# AllR and a 73-residue minibinder: a case study in interface chemistry

The most distinctive residue at this site on AllR, an HTH-type transcriptional repressor from bacteria, is a phenylalanine set among charged neighbors. The binder discussed here is a small helical protein that must satisfy both the aromatic ring and the charges around it. No laboratory measurements were made: the structures and the effects on binding are all computational predictions.

Target sequence (AllR): MALSSFGKILTVLDLFSVSRPVINVDVICDELGLSKPTSYRYLKELVSADILQRLSGTSGDYTLGPKIAVMDYISRTTDPLVQISKPFMQEISDRTELCCLLTHLNRDYCIDVHHEVYRDETLLSYGRGCPRPVYMGSSPKVIMAHLSKQRIHDYYERFSEKLAEVDFAHDEESFIARMKKIKKQGFYFSQGELDPKVSGLSVPVKFSSKEAPLALTVLASKNRFEFVNLNKLIETLQENANQIEKRFLALSENDQLAEFNNIAIF

Starting binder sequence: SRDARIRALLRRALRSPDESVRVTAAEYLGELGVLDGEALAELYLAAKDPRARAIYREQLEDYGPGARRVLER

Computed backbone of the complex, before any changes:
């Protein structure tokens, strides 16, 4: 289905990545199939909205603009899940002396929305907001195990080759069986799945009956996990996840739904 | 903050010259889930009272292989 012209201008943003922080009109033409006049018109609009900016000292190069930074600040400081979770994650990190992550799963990627770093940030292979594979690591697997049966099926169909490549599942029946086991036990411990030197332990944070949970994760070197009491660590994560869930429930009482609908009217 | 102060006191008690104080501190920190496996392994190796040693051994069984290695000699 073809996008509207409004949708097409937004696809310019998809051209930016960590490996390509700068674009020019030729990239737009080649990858989006747009004419040069249309591409320049889109760039003009995006620059006037401060979403993009021209790279100083060059002709025809563009980077993400200052409005992106403003919107990121607003998002981080007003996100109730992040704000509620932060003090609990600080306590987890202080108590366990491990790094602590809060993770969101999109159908295409996995991102950490908050980090608490304990002493050694070099263990964090991915920065906050950096997209990472959905088929590796403890965070996405604990989230997937709490999805609907249809969503688990759709996930397997999309990623079956990758799941086989990483030796997690070689058919759907075995994948579903692993998801059921993870859901029943309420955690997932990953040893070297994403980074061979790193282990992670994740539990779900069930903030909604209708949306996928977040994952609350502690992360350390594999050597460090040789010296922990894993059952006590699981208990610590589950206790804090329960506290986050209770706080979020209090925030999202009937007023949250009515308030959300009122915002939509404006 | 009170909980952090209690944990700090118990961690200092792990270094007591009195082995009964060390055992009690290790049991409390273990119940709290904050007893470091390296510290527990060191307590096991240094224990002179067989009863204290047995308590540390039982705690170590719940830890990862790095800490449990001291049980193999």
């Amino acid at each position: 289905m073809a996008l509207s012209s409004f949708g097409k201008i937004l696809t310019v943003l998809d051209l930016f990545s960590v490996s390509r922080p700068v674009i020019n009109v030729d990239v737009i033409c080649d990858e989006l199939g747009l004419s040069k006049p249309t591409s320049y018109r889109y760039l003009k609009e995006l620059v006037s909205a401060d979403i993009l900016q021209r790279l100083s000292g060059t002709s025809g190069d563009y980077t993400l603009g200052p409005k992106i930074a403003v919107m990121d600040y607003i998002s981080r400081t007003t996100d109730p899940l992040v704000q509620i979770s932060k003090p609990f994650m600080q306590e987890i990190s202080d108590r366990t002396e491990l790094c602590c992550l809060l993770t969101h799963l999109n159908r295409d990627y996995c991102i950490d929305v908050h980090h608490e770093v304990y002493r050694d940030e070099t263990l964090l292979s991915y920065g906050r907001g950096c997209p990472r594979p959905v088929y590796m690591g403890s965070s996405p697997k604990v989230i997937m195990a709490h999805l609907s049966k249809q969503r688990i099926h759709d996930y397997y169909e999309r990623f079956s080759e990758k799941l086989a490549e990483v030796d997690f599942a070689h058919d759907e029946e075995s994948f579903i069986a692993r998801m059921k086991k993870i859901k029943k036990q309420g955690f997932y411990f990953s040893q070297g799945e994403l980074d061979p030197k790193v282990s992670g332990l994740s539990v779900p944070v069930k903030f909604s009956s209708k949306e996928a949970p977040l994952a609350l994760t502690v992360l350390a070197s594999k050597n460090r996990f040789e010296f922990v009491n894993l059952n006590k660590l699981i208990e610590t994560l589950q206790e804090n996840a329960n506290q986050i869930e209770k706080r979020f429930l209090a925030l999202s009482e009937n007023d949250q739904l009515a308030e959300f609908n009122n915002i939509a009217i404006f | 903050s009170r909980d952090a102060r209690i944990r700090a006191l118990l961690r200092r008690a792990l270094r007591s010259p009195d082995e009964s104080v060390r055992v009690t501190a290790a049991e409390y920190l273990g119940e709290l889930g904050v007893l470091d496996g390296e510290a527990l392994a060191e307590l096991y190796l240094a224990a002179k009272d067989p009863r204290a040693r047995a308590i540390y051994r039982e705690q170590l069984e719940d830890y990862g292989p790095g800490a449990r290695r001291v049980l193999e000699r």

The phenylalanine is the target's F227. Beside it lie E226, V228 and N229, with R224 close by. A second patch holds the target's E91, D94, R95 and E97, and K232 completes the site. In the starting model, the binder's Y63 packed on F227, V228 and N229, its G37, G64, G66 and A67 made backbone hydrogen bonds along the 226–228 stretch, and its R69 formed a salt bridge with E226. Each variant below is compared with the running best, which at first is this starting design.

## Y63D, G64Q and R69L

These swaps fell on the binder's contacts around F227. Y63 packed on F227, V228 and N229, G64 made a backbone-to-backbone hydrogen bond with V228, and R69 paired with E226. The variant was disfavored by the calculation, by a plain margin, and the running best stood. The model could not place it reliably, so its new contacts are unknown. One likely factor is the loss of the aromatic ring at 63, though the three swaps cannot be separated.

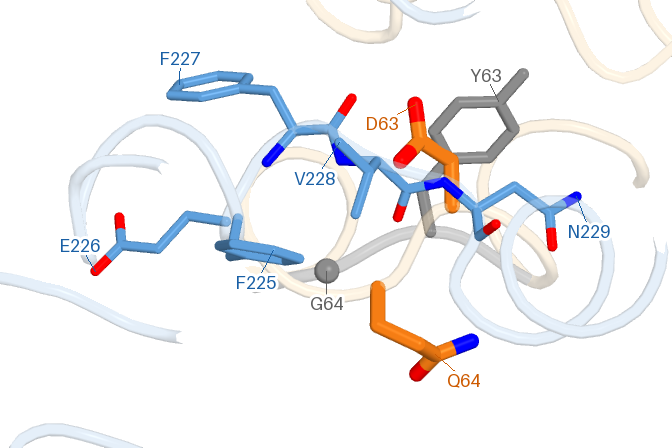
Y63D and G64Q laid onto the earlier design's pose, with the old side chains gray, the new ones orange and the target's F225, E226, F227, V228 and N229 blue. Only one of the repeated predictions is pictured each time, with dashes for its possible hydrogen bonds; the discussion ignores those that don't recur across predictions.

## V34S and D36R

Both residues sit in the loop between the binder's helices 2 and 3. V34 packed on the target's R95, while D36 had no lasting contact. The variant was predicted to bind far more tightly and became the running best. S34 now hydrogen-bonded to the backbone of R95, and R36 formed a salt bridge with E97 despite lying near the like-charged R224. The binder's R11 also gained contacts with D94 and E97, while A67 lost its own. The new opposite-charge pairing with E97 probably helped.

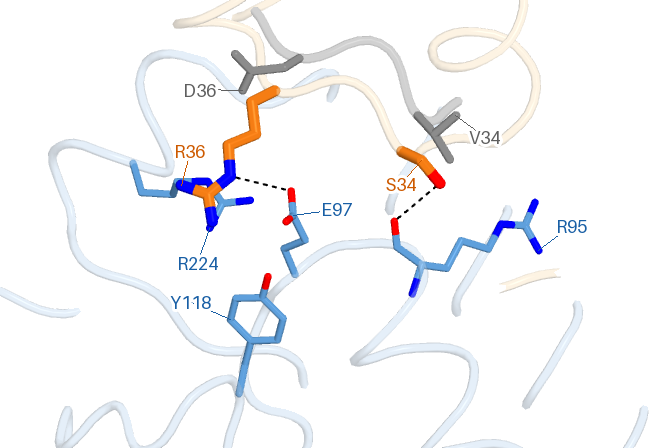
D36R and V34S beside the target's R95, E97, Y118 and R224.

## R36E and G37D

R36 held the salt bridge with E97, and the neighboring G37 shared a backbone-to-backbone hydrogen bond with F227. With both positions made acidic, the variant was predicted to bind far more weakly, and it was not carried forward. No dependable pose emerged. An acid at 36 would probably be repelled by E97, but the share owed to G37D is unknown.

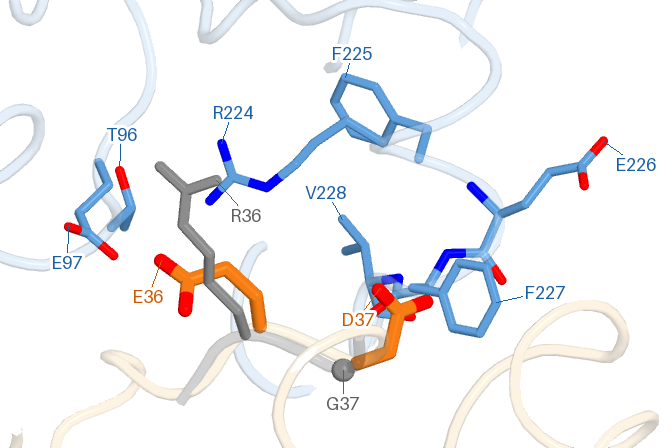
R36E and G37D laid onto the earlier design's pose, near the target's E97, R224 and F227.

## A4Q and R69K

A4, on helix 1, only grazed the target's D94, and R69 made the salt bridge with E226. The calculation neither favored nor disfavored this pair: predicted binding was essentially unchanged, and the running best was kept. Q4 packed on D94, K69 lost its lasting contact with E226, and A67 regained packing on F227. The small gains may have offset the lost salt bridge.

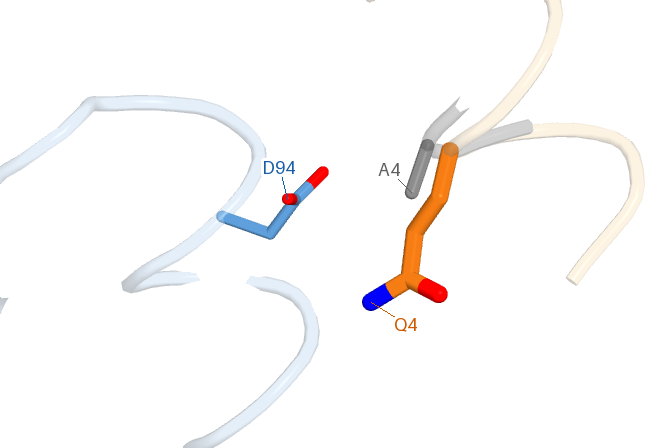
A4Q beside the target's D94.

## S34T, E38N and D62F

S34 hydrogen-bonded to the backbone of R95, E38 packed on F227 from helix 3, and D62 lay at the fringe of V228, N229 and L230. This combination was strongly disfavored by the calculation, leaving the running best in place. T34 packed on R95 without the hydrogen bond, N38 still packed on F227, and F62 added little. R11 lost its contacts with D94, R95 and E97, while E31 gained a salt bridge with K232. The loss of polar contacts around R95 may explain much of the drop, though no single swap can be blamed.

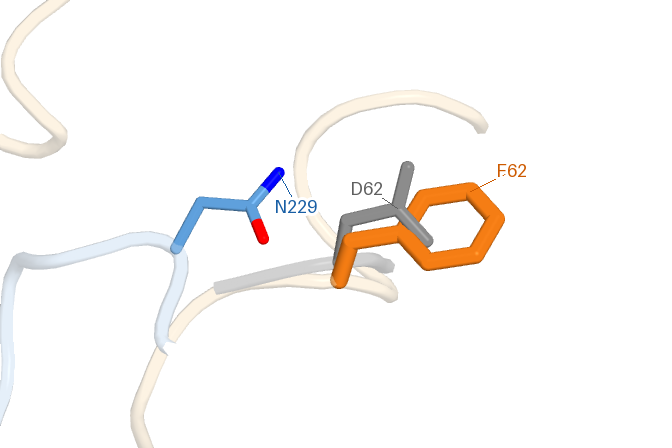
D62F near the target's N229.

## R7M and E38A

R7, on helix 1, made salt bridges with E91 and D94 and packed on R95; E38 packed on F227. The variant was predicted to diminish binding by a large margin and was set aside. M7 still packed on R95 and A38 on F227, but both salt bridges were gone. Methionine carries no charge to answer the two acids, a likely reason for the fall, although E38A may have contributed.

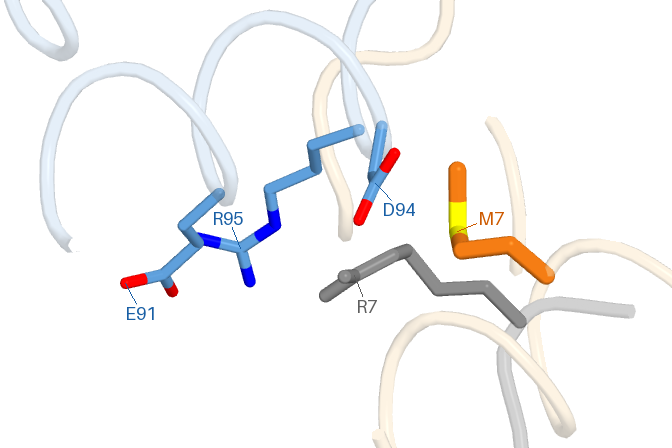
R7M beside the target's E91, D94 and R95.

## D3E and L32V

D3 sat near E91, acid against acid, and L32 made a hydrogen bond to R95 through its own backbone. The pair was favored by the calculation, by a plain margin, and became the running best. E3 no longer sat steadily near E91, V32 kept the backbone hydrogen bond, and A67 packed on F227. Less repulsion near E91 is one possible reason, but the swaps were not tested apart.

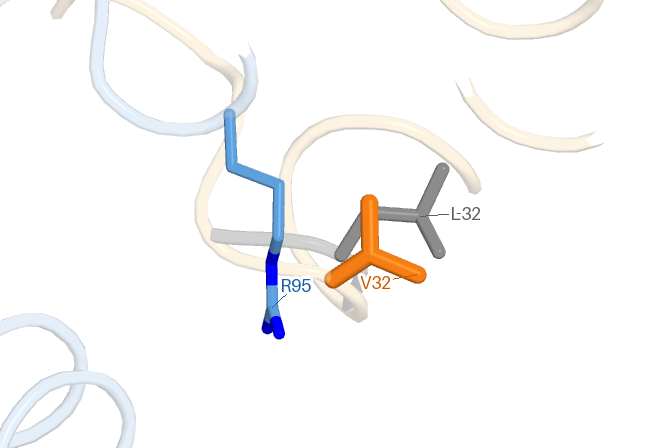
L32V beside the target's R95.

## D62P, Y63L and G64A

This variant changed three consecutive residues: D62 at the edge of the contact, Y63 packed on F227, V228 and N229, and G64 bonded through its backbone to V228. It was predicted to bind far more weakly, and the running best held. The model gave no pose worth reading. Leucine is greasy but not aromatic, so losing the tyrosine may have hurt, though D62P and G64A are equally open to suspicion.

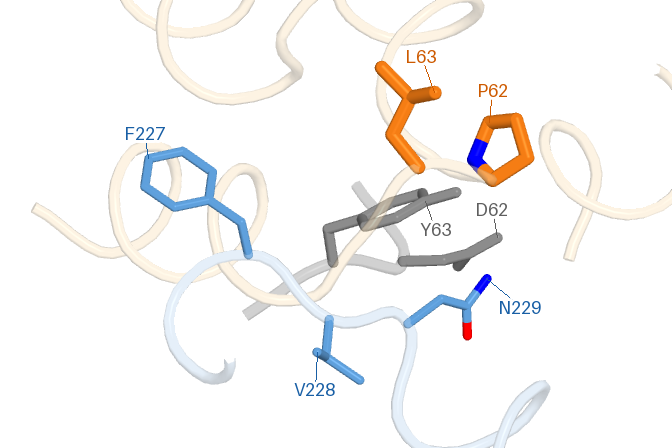
Y63L and D62P laid onto the earlier design's pose, near the target's F227, V228 and N229.

## R7K, E31D and E38R

R7 bridged E91 and D94 and packed on R95, E31 made a backbone hydrogen bond to K232, and E38 packed on F227. The calculation strongly disfavored the three swaps together, and none was kept. K7 held only E91, losing D94 and R95. D31 kept its backbone bond and R38 still packed on F227. The positive charge at 7 survived, so charge alone appears not to replace arginine's wider set of contacts.

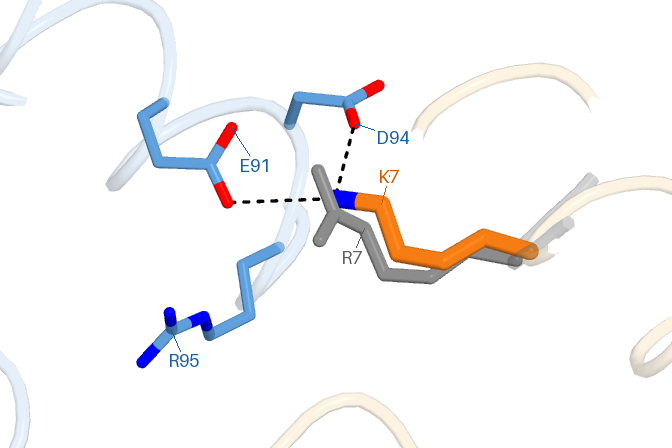
R7K with E31D and E38R also present, beside the target's E91, D94 and R95.

## G64V, P65Y and R69K

G64 and G66 flank P65, which packed on E226; G64 itself bonded to the backbone of V228, and R69 paired with E226. Binding was predicted to diminish greatly, so the running best was unchanged. No reliable contacts could be read. Since R69K had cost little alongside A4Q, the added bulk at 64 and 65 is the likelier problem.

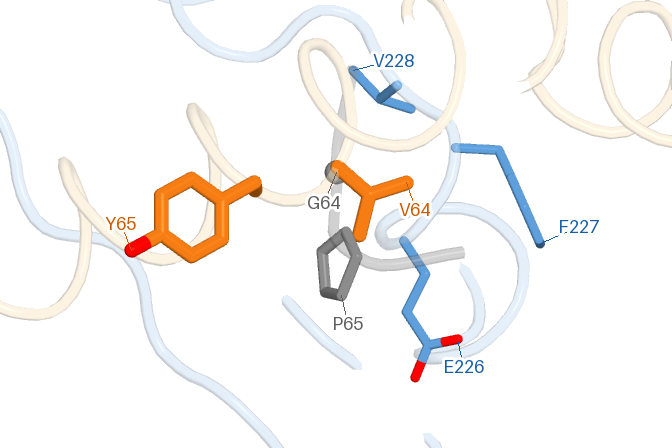
G64V and P65Y near the target's E226, F227 and V228.

## G33F, D62S and R69K

G33 lay lightly against R95, T96 and K232, D62 sat at the fringe near N229, and R69 again held E226. The variant was predicted to bind far more weakly and was dropped. Its pose could not be trusted either. A large phenylalanine in place of glycine may crowd the loop, but the contacts cannot confirm this.

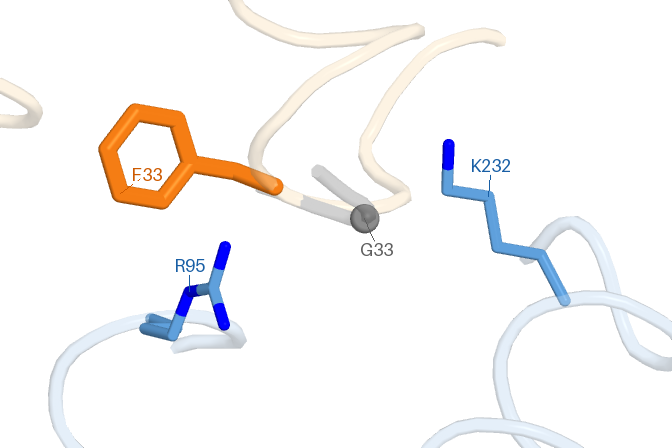
G33F near the target's R95 and K232.

## R7K, G30L and E31D

R7 and E31 had the contacts described earlier, and G30 only brushed K232. This set was strongly disfavored by the calculation, and the running best remained. K7 once more kept E91 but lost D94 and R95; L30 gained nothing notable, and D31 lost its backbone bond to K232. The narrower reach of K7 is again a plausible cause, with E31D present both times.

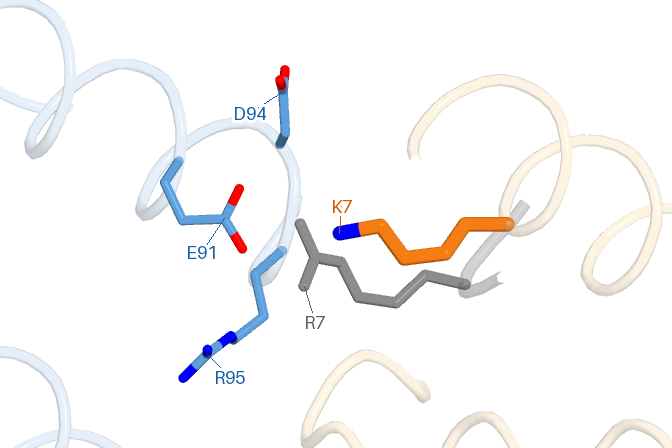
R7K with G30L and E31D also present, beside the target's E91, D94 and R95.

## S34W, Y63E and G66H

S34 hydrogen-bonded to the backbone of R95, Y63 packed on F227, V228 and N229, and G66 made a backbone-to-backbone hydrogen bond with E226. With all three replaced, the variant was predicted to bind much more weakly and was not adopted. The model settled on no clear pose. Glutamate at 63 lacks the ring that suits F227, a probable part of the loss.

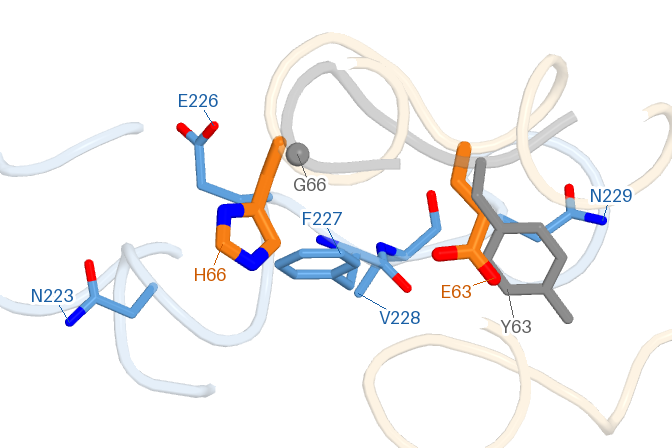
Y63E and G66H laid onto the earlier design's pose, near the target's E226, F227, V228 and N229.

## R15E, S20D and A39R

None of these three residues had a lasting contact with the target. The variant was nonetheless predicted to boost binding, by a plain margin, and became the running best. The new side chains did not touch the target either. Elsewhere, A67 gained a backbone bond with E226 and V70 lost its packing on F227. The contacts do not explain the gain.

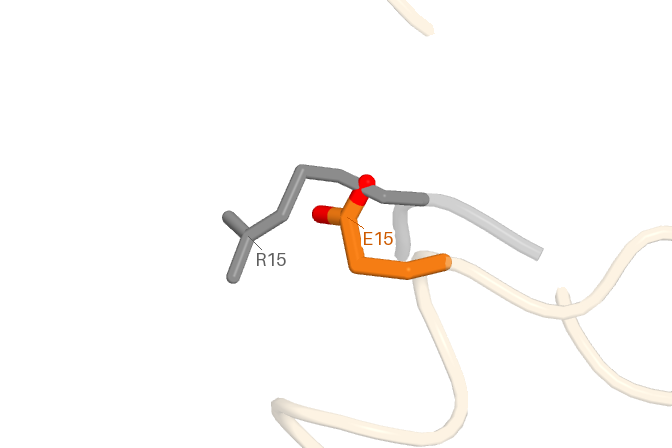
R15E on the binder's helix 1, with no target residue close enough to be drawn.

## S34Q and E38Y

S34 packed on R95 and hydrogen-bonded to its backbone, while E38 now made a salt bridge with R224 as well as packing on F227. The pair was heavily disfavored by the calculation, and the running best stayed. No firm pose resulted. Tyrosine could in principle suit F227, but it cannot replace the acid's charge opposite R224.

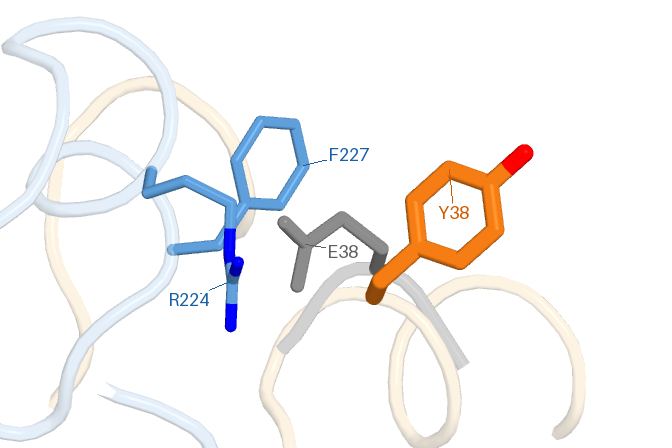
E38Y near the target's R224 and F227.

## R36P and G64L

R36 held its salt bridge with E97, and G64 its backbone bond to V228. The variant was predicted to bind far more weakly, so neither swap was kept. P36 scarcely met E97, whereas L64 kept the backbone bond and added packing on F189, E226 and V228. The lost charge pairing at 36 is the likelier cause, since the extra greasy contact did not rescue the design.

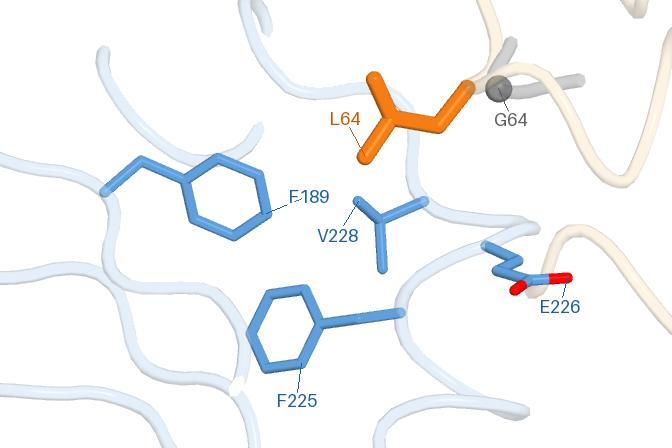
G64L near the target's F189, F225, E226 and V228.

## The final design

The overall best is the variant that added R15E, S20D and A39R to the earlier V34S, D36R, D3E and L32V. It is predicted to bind far more tightly than the starting design.

Final binder sequence: SREARIRALLRRALESPDEDVRVTAAEYLGEVGSLRGERLAELYLAAKDPRARAIYREQLEDYGPGARRVLER

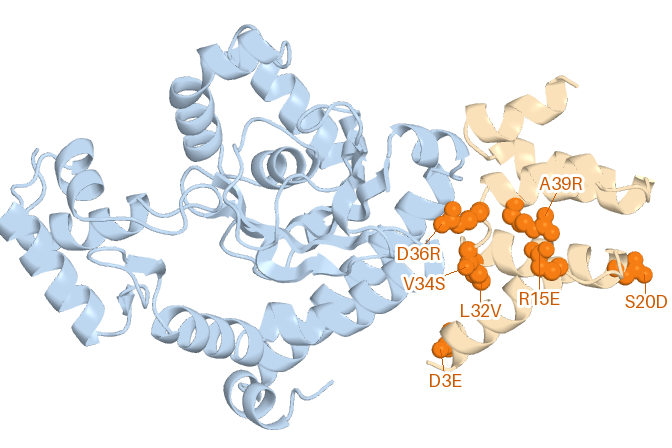
The whole final complex, with the target pale blue, the binder pale orange and the side chains that differ from the start shown as orange spheres.

## What this target wants from a binder

The predictions favor arginines facing the target's acidic patch. R7 meets E91 and D94, R11 meets D94 and E97, and R36 meets E97. Methionine or lysine at 7, and glutamate or proline at 36, appeared only in variants that fell sharply. At 34, a small polar serine that reaches the backbone of R95 looks best; threonine, glutamine and tryptophan all came with losses.

Around F227, the predictions favor tyrosine at 63, glutamate at 38 and small residues at 64 and 66, where backbone bonds run along the target. Asparagine, alanine and arginine at 38 all still packed on F227 in losing variants, so touching the ring is not enough. R69 pairs with E226, yet lysine there once cost nothing measurable in the calculation, so it seems less critical.

What to avoid, on this evidence, is acid near E97, loss of the ring at 63, and bulk in the glycine-containing turns. Most of these swaps came in company, so each lesson is a leaning and not a proof. The gain from 15, 20 and 39 is a reminder that residues away from the interface can matter for reasons the contacts do not show.